# Shaping a minibinder against Campylobacter mucosalis beta-lactamase

The target is this beta-lactamase sequence, possibly one domain of the protein: MRKFLFFAIFVSAFGFDIDDLDKGMDALRKEDYKTAFEIFHIGCEADDALACEELGMMYVNNEVPSELDAREQKAKIGLEYFLKSCEKLEYMNACDDIVSLKGEFMPLFGAEIFNRASKKYDELLTEFKSDTNTSE

The starting design is a 73-residue minibinder: ELSMREIQFRLSEAFIEPAREKVRKAFGDDGAKARIALGELVRLRVLEYLRSQGVDPQDPEGPEAALAELEKQ

Backbone model:
């Protein structure tokens, strides 16, 4: 599955553009979740870290056109998108998003995933501070 | 409850512009790295602001008052 998604992502990368992410955010402001989902799904398949983060958040917030009934199943899908953004695409805000799920989802996901995301966040924050000369 | 997305939608340009300028100097005006860095820096500034106000970001009522005060600036 992950290898097939990787192939699909390469195909999609040629159609995604930076204005599409902004249109996805505008759709969220208007609560047009169908449009936002379509845009962020394309963006995440094209390895846009911000699109992956927003898509993960839409799943956790029950804002997706999903046939899944259980909040836990939607949260698991959202976690997968957050993990792509955090670990593969190295966007530290997505790592922080995973850690923020701990209070509600620790029993479902277990402690290791949250510890791993927290460690990755700390690593990325250190690199961010070095790259931008930011003291905090 | 205020989420980071809701907070992001309420931030003023006066709050965001210093972060945008710092990112521009470090990474240029556009590009995937600049957009990522801007998102990261803005969230860091929000968290630092809430901490400076003695607000726990996880407290459902705490961030609202601090954010409302920030919007007036």
């Amino acid at each position: 599955m992950r290898k097939f998604l990787f192939f699909a992502i390469f195909v999609s990368a040629f159609g995604f553009d930076i204005d599409d992410l902004d249109k996805g955010m505008d759709a969220l402001r208007k609560e047009d979740y169908k449009t936002a989902f379509e845009i962020f799904h394309i963006g995440c398949e094209a390895d846009d870290a911000l699109a992956c983060e927003e898509l993960g958040m839409m799943y956790v917030n029950n804002e997706v056109p999903s046939e899944l009934d259980a909040r836990e199943q939607k949260a698991k899908i959202g976690l997968e998108y957050f993990l792509k953004s955090c670990e593969k695409l190295e966007y530290m805000n997505a790592c922080d998003d995973i850690v923020s799920l701990k209070g509600e989802f620790m029993p479902l996901f277990g402690a290791e995933i949250f510890n791993r995301a927290s460690k990755k966040y700390d690593e990325l924050l250190t690199e961010f501070k070095s790259d931008t000369n930011t003291s905090e | 409850e205020l989420s980071m997305r809701e907070i992001q939608f309420r931030l003023s340009e006066a709050f965001i512009e210093p972060a945008r300028e710092k990112v521009r100097k470090a990474f240029g005006d556009d590009g995937a790295k600049a957009r990522i860095a801007l998102g990261e820096l803005v969230r860091l500034r929000v968290l630092e602001y809430l901490r400076s106000q003695g607000v726990d970001p996880q407290d459902p009522e705490g961030p609202e008052a601090a954010l409302a005060e920030l919007e007036k600036q």

The site is mostly helical. Binder helix 1 meets target Met25, Leu28 and Arg29 and reaches the acidic Glu54 and Glu63. Binder helix 2 lies against another acidic cluster, target Glu53, Asp96 and Asp97, and a hydrophobic surface that includes target Leu50, Tyr91, Met92 and Phe128.

All structures and binding changes here are computed, not measured. Each candidate makes substitutions in the reference, the best binder so far, and is judged against it.

## Arg5 to Leu, Glu40 to Leu

What happens when leucines replace binder Arg5, which forms salt bridges with target Glu54 and Glu63, and binder Glu40, which hydrogen-bonds to the backbone of target Met92?

The predicted effect is strongly negative, and no reliable pose emerges. Leucine's side chain can form neither interaction, which may explain the loss, though the two substitutions cannot be separated.

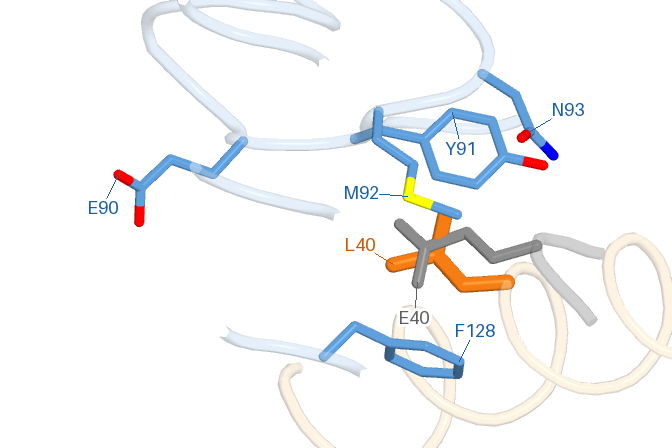
Glu40 to Leu, with the old side chain gray, the new one orange, and target residues including Met92 and Phe128 blue. Each close-up shows one of several predicted models, with close polar atoms joined by dashes; the text counts only contacts that most of the models share.

## Glu40 to Lys, Arg43 to Gln

On helix 2, binder Glu40 rests on target Tyr91, Met92 and Phe128, while binder Arg43 pairs with target Glu53, Asp96 and Asp97. What do lysine and glutamine do here?

They have a large negative predicted effect, leaving the binder's placement uncertain. Removing the charge facing the acidic cluster while reversing a nearby one plausibly upsets the fit.

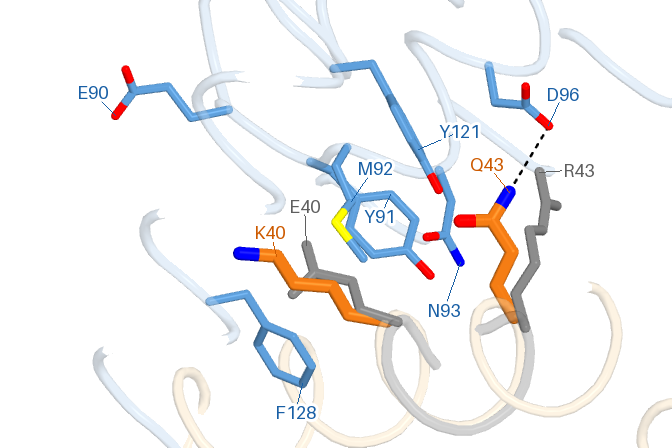
Glu40 to Lys and Arg43 to Gln near target Met92, Asn93 and Asp96.

## Arg5 to Gln, Ala37 to Asp, Glu40 to Gln

Binder Arg5 bridges target Glu54 and Glu63, binder Ala37 grazes target Phe128, and binder Glu40 contacts target Met92. How does this polar trio compare?

Its predicted effect is sharply negative, with no dependable pose. Glutamine lacks arginine's charge, so lost salt bridges at position 5 are one likely contributor.

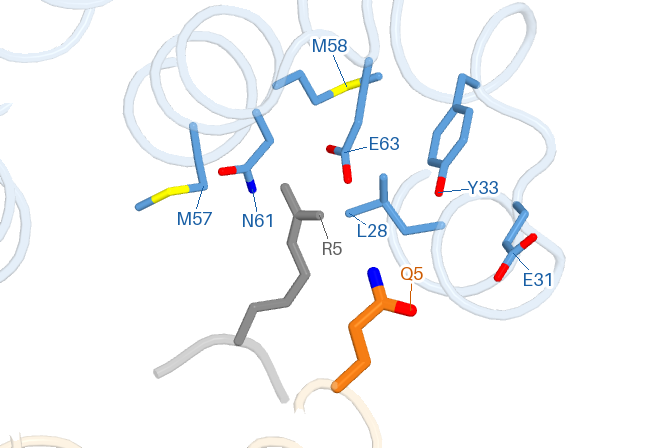
Arg5 to Gln, overlaid on the reference pose, near target Leu28 and Glu63.

## Arg35 to Met, Arg43 to Tyr, Glu48 to Tyr

Binder Arg35 pairs with target Asp48, binder Arg43 engages the cluster around target Asp96, and binder Glu48 has no stable partner. What if all become uncharged?

The predicted effect is heavily negative. Met35 touches target Asp17 and Ile18, and Tyr43 hydrogen-bonds to target Asp96, but the pose shifts and binder Ile36 leaves target Leu50. The new contacts apparently cannot replace the salt bridges.

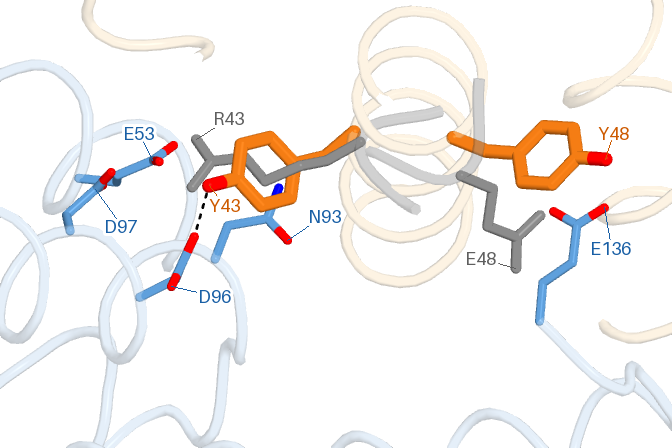
Arg43 to Tyr and Glu48 to Tyr with target Glu53, Asp96 and Asp97.

## Arg35 to Lys, Leu41 to Phe, Arg43 to Gln

What if those same acid-binding arginines become lysine and glutamine, while binder Leu41, which lies on target Phe128, turns aromatic?

The predicted effect is about neutral, so the reference stays. Lys35 keeps the bridge to target Asp48 and bonds to the target Phe16 backbone, Phe41 adds target Thr132, and Gln43 hydrogen-bonds to target Asp96. Binder Glu6 and Glu13 also engage target Arg29. These gains may offset Arg43's lost salt bridges.

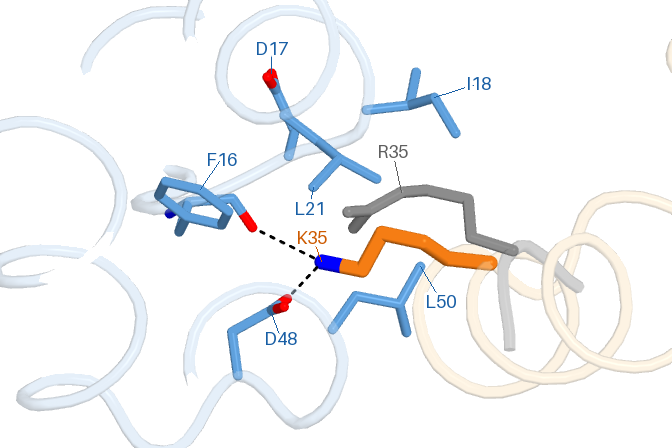
Arg35 to Lys beside target Phe16, Ile18 and Asp48.

## Lys22 to Trp, Glu40 to Asp, Leu41 to Val

Binder Lys22 hydrogen-bonds to target Thr134, and binder Glu40 and Leu41 share target Phe128. What comes of enlarging the first and shortening the others?

The prediction is essentially unchanged, and nothing carries forward. Trp22 meets target Thr132, while Asp40 and Val41 retain their packing partners without the bond to target Met92. Gains and losses elsewhere seem to cancel.

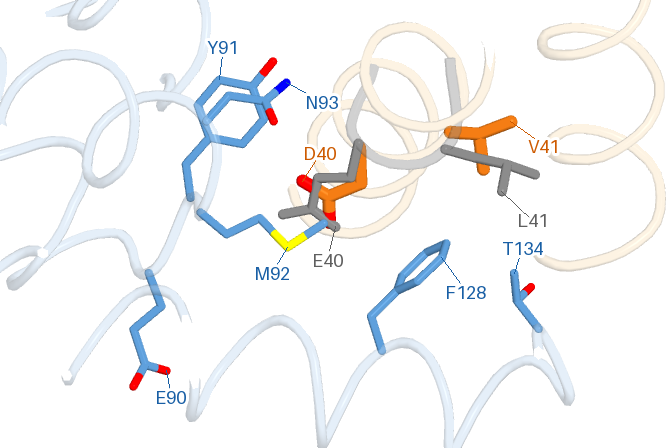
Glu40 to Asp and Leu41 to Val near target Tyr91, Met92 and Phe128.

## Arg5 to Tyr, Lys22 to Ala, Glu48 to Tyr

Binder Arg5 holds target Glu54 and Glu63, binder Lys22 reaches target Thr134, and binder Glu48 makes no lasting contact. How do uncharged replacements fare?

A strongly negative predicted effect follows, and the binder cannot be placed with confidence. As with leucine and glutamine, the missing charge at position 5 is a suspect, although it never changes alone.

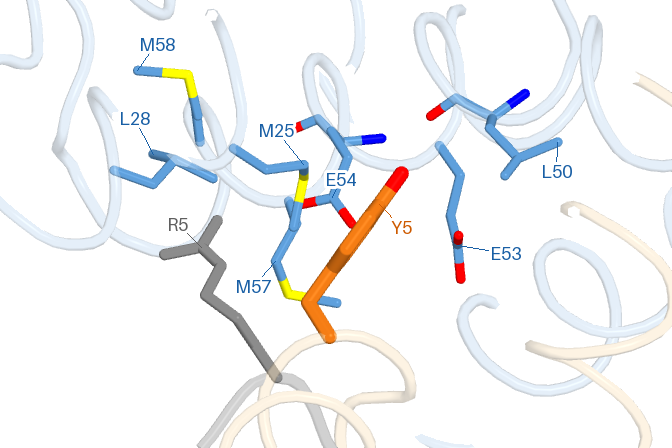
Arg5 to Tyr, overlaid on the reference pose, near target Leu28 and Glu54.

## Phe9 to Glu, Ile36 to Leu, Glu40 to Ser

Binder Phe9 covers target Met25 and Arg29, binder Ile36 sits on target Leu50 and Tyr91, and binder Glu40 bonds to target Met92. What does replacing them bring?

The predicted effect is positive, and this candidate becomes the reference. Glu9 forms a salt bridge with target Arg29, Leu36 adds target Ala49, and Ser40 still touches target Met92 and Phe128. A small, uncharged residue may suit that hydrophobic surface, but any of the three could be responsible.

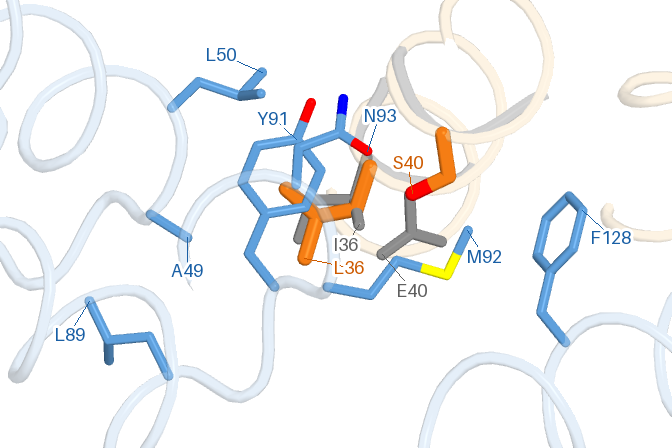
Glu40 to Ser and Ile36 to Leu near target Ala49, Tyr91 and Met92.

## Glu9 to Phe, Leu41 to Gln

What if binder Glu9, now paired with target Arg29, reverts to phenylalanine, and binder Leu41 on target Phe128 becomes glutamine?

Both carry forward, because the predicted effect is positive. Phe9 again covers target Met25 and Arg29, binder Glu6 and Glu13 pair with that arginine, and Gln41 stays on target Phe128. Helix 1 probably benefits from combining aromatic packing with salt bridges, despite binder Arg10 bringing a like charge close.

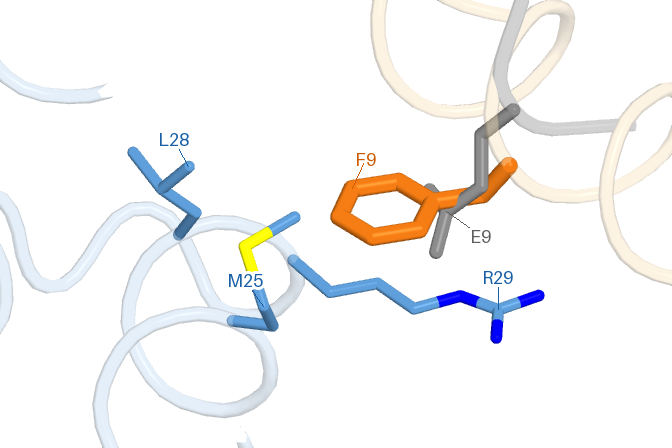
Glu9 to Phe with target Met25, Leu28 and Arg29.

## Glu1 to Ser, Gln58 to Lys, Pro63 to Met

Binder Glu1 at the terminus and Pro63 in helix 3 lack stable target contacts, and binder Gln58, in a loop, only brushes target Ser100. What do substitutions here do?

Their predicted effect is positive, and all three join the reference. Lys58 lies against target Ser100 and hydrogen-bonds to its backbone, a plausible source of the gain. Ser1 and Met63 make no lasting contact that would explain a contribution.

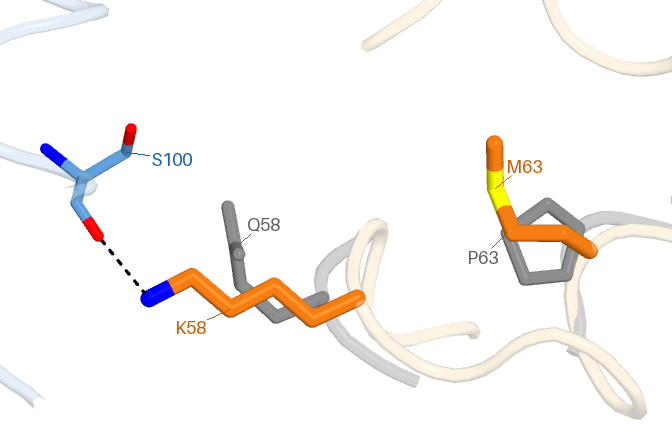
Gln58 to Lys and Pro63 to Met with target Ser100.

## Ser40 to Tyr, Gln41 to Asp

Binder Ser40 touches target Met92 and, like binder Gln41, target Phe128. How do a ring and an acid compare?

The predicted effect is negative. Tyr40 reaches target Leu125 and hydrogen-bonds to target Tyr121, but binder Arg35 and Leu36 lose target Leu50 and Ala49, respectively. The ring may nudge helix 2, or Asp41's charge may sit poorly against target Phe128.

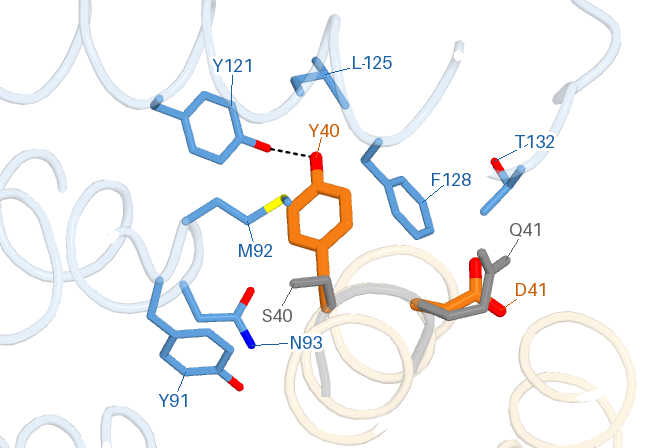
Ser40 to Tyr and Gln41 to Asp near target Tyr121, Leu125 and Phe128.

## Leu36 to Asp, Ala37 to Gly

What follows when binder Leu36, nestled against target Ala49 and Tyr91, becomes aspartate, and binder Ala37, at the edge of target Phe128, becomes glycine?

The predicted effect is severely negative, without a trustworthy pose. Aspartate would put charge on a hydrophobic patch, and glycine tends to loosen helices, so either could be at fault.

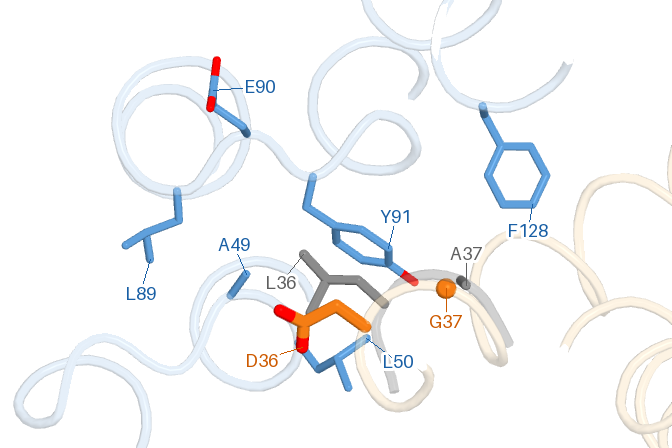
Leu36 to Asp and Ala37 to Gly, overlaid on the reference pose, near target Ala49, Tyr91 and Phe128.

## Leu36 to Phe, Ala37 to Leu, Leu44 to Val

Binder Leu36 meets target Ala49 and Tyr91, binder Ala37 skims target Phe128, and binder Leu44 spans target Met92, Leu125 and Phe128. What does resizing them do?

It has a large negative predicted effect. Phe36 adds target Leu50 and Glu90, and Leu37 settles on target Phe128, but Val44 keeps only that phenylalanine. Added bulk and lost reach may together seat helix 2 less well.

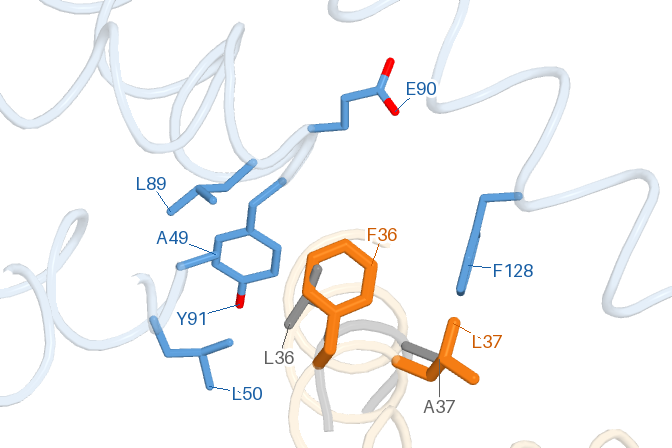
Leu36 to Phe and Ala37 to Leu near target Leu50, Tyr91 and Phe128.

## Phe9 to Leu, Lys22 to Asn, Ala37 to Ser

Binder Phe9 lies over target Met25 and Arg29, binder Lys22 now contacts target Thr132 and Asn133, and binder Ala37 borders target Phe128. How does this combination fare?

The predicted effect is strongly negative, and the pose is unresolved. No contacts are available to explain it, and since an earlier candidate improves with Glu9, losing the ring is an incomplete explanation.

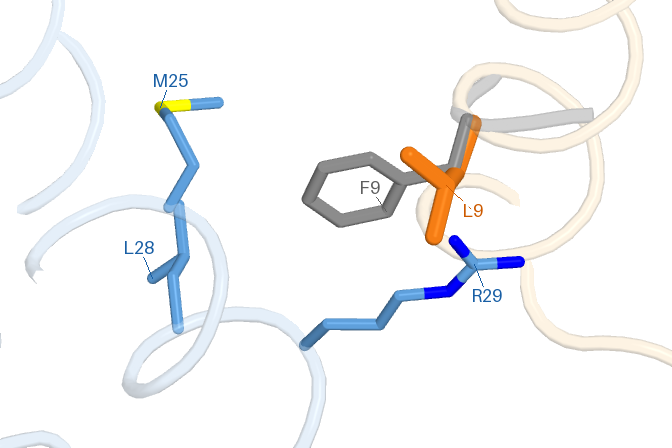
Phe9 to Leu, overlaid on the reference pose, with target Met25, Leu28 and Arg29.

## Glu13 to Met, Arg35 to His, Leu36 to Phe

Binder Glu13 and Arg35 pair with target Arg29 and Asp48, respectively, while binder Leu36 meets target Ala49 and Tyr91. What happens when all three change?

The predicted effect comes out negative. Met13 has no stable contact, His35 keeps only its packing on target Ile18 and Leu50, and Phe36 adds target Leu50. The missing salt bridges probably matter, as may binder Lys58's lost hydrogen bond.

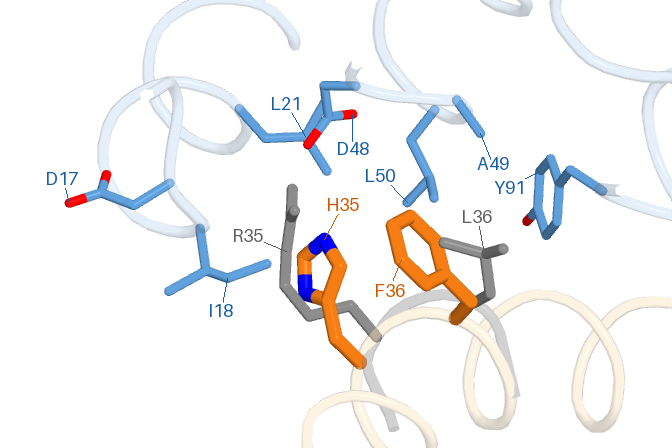
Arg35 to His and Leu36 to Phe near target Ile18, Asp48 and Leu50.

## Glu13 to His, Phe27 to Trp, Lys33 to Arg

Binder Glu13 pairs with target Arg29, binder Phe27 rests on target Asp131 and Thr132, and binder Lys33 has no regular partner. What do these replacements yield?

They yield a sharply negative predicted effect and no convincing placement. A lost salt bridge or crowding by tryptophan could contribute, but the cause remains open.

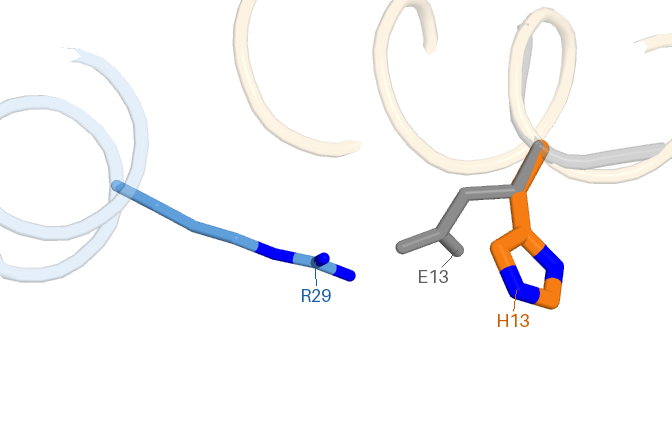
Glu13 to His, overlaid on the reference pose, with target Arg29.

## Glu6 to Asp, Glu13 to Asp

Both binder glutamates form salt bridges with target Arg29. What if each keeps its charge but is one carbon shorter?

The predicted effect is negative. Neither aspartate holds a target contact, which suggests that reach matters as well as charge. Farther away, binder Lys58 loses its hydrogen bond to target Ser100.

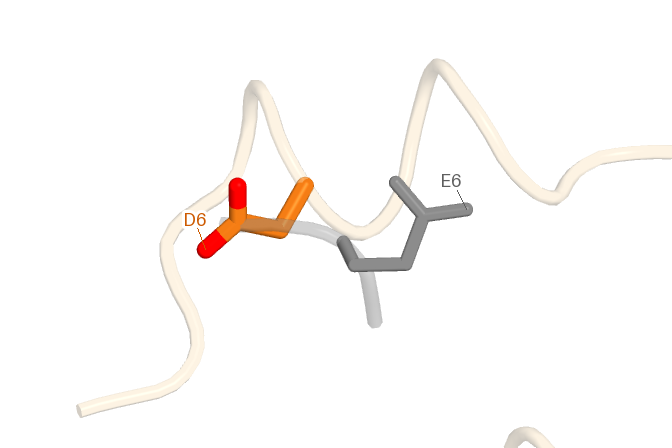
Glu6 to Asp, with the old binder overlaid on the new pose and no target residue near enough to draw.

## Phe27 to Asp, Arg43 to Ala

Binder Phe27 leans on target Asp131 and Thr132, and binder Arg43 engages target Glu53, Asn93, Asp96 and Asp97. How do smaller residues fare?

Their predicted effect is deeply negative. Asp27 loses steady contact, and Ala43 scarcely reaches target Asn93. Unlike the earlier glutamine, alanine offers the acidic cluster no side-chain hydrogen bond, which likely compounds the lost packing.

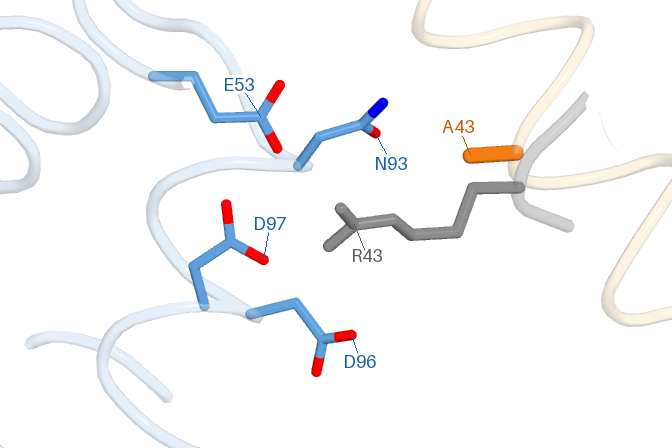
Arg43 to Ala with target Glu53, Asn93, Asp96 and Asp97.

## Glu6 to Asn, Lys22 to Arg

Binder Glu6 pairs with target Arg29, and binder Lys22 touches target Thr132 and hydrogen-bonds to target Asn133. What do asparagine and arginine change?

A negative predicted effect results. Asn6 has no stable partner, and Arg22 lies on target Thr132 and Thr134 without the hydrogen bond. Binder Glu13 and Lys58 lose their polar links too, so the cost may be spread across the interface.

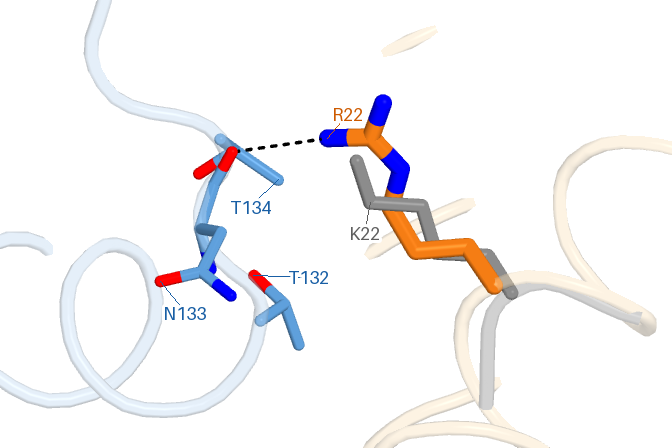
Lys22 to Arg with target Thr132, Asn133 and Thr134.

## What does this target want from a binder?

The best design overall is: SLSMREIQFRLSEAFIEPAREKVRKAFGDDGAKARLALGSQVRLRVLEYLRSQGVDPKDPEGMEAALAELEKQ

It carries Glu1 to Ser, Ile36 to Leu, Glu40 to Ser, Leu41 to Gln, Gln58 to Lys and Pro63 to Met. Their combined predicted effect is strongly positive, and the modelled interface is confident.

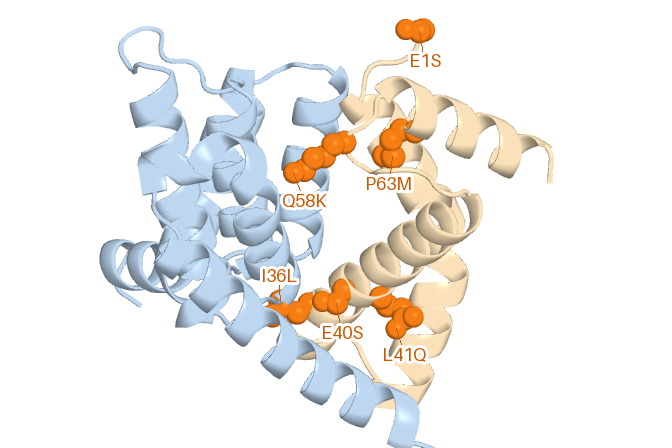
The final complex, with the target pale blue, the binder pale orange and substituted side chains as orange spheres.

Because substitutions come in groups, preferences at single positions are inferences. The predictions favor long, positive binder side chains facing the target's acids: Arg5 at target Glu54 and Glu63, Arg35 or perhaps lysine at target Asp48, and Arg43 at target Glu53, Asp96 and Asp97. Glutamine at 43 is tolerated in one combination that gains other contacts. Around target Arg29, the favored arrangement is binder Phe9 flanked by Glu6 and Glu13.

On the hydrophobic surface, the predictions favor binder leucines at 36 and 44, a small residue at 40 and an uncharged one at 41. Binder Lys22, Phe27 and Lys58 hold the edges. The changes they disfavor include neutralizing Arg5, shortening the helix 1 glutamates at 6 and 13, placing an acid or a ring at 36, and adding bulk at the expense of existing contacts.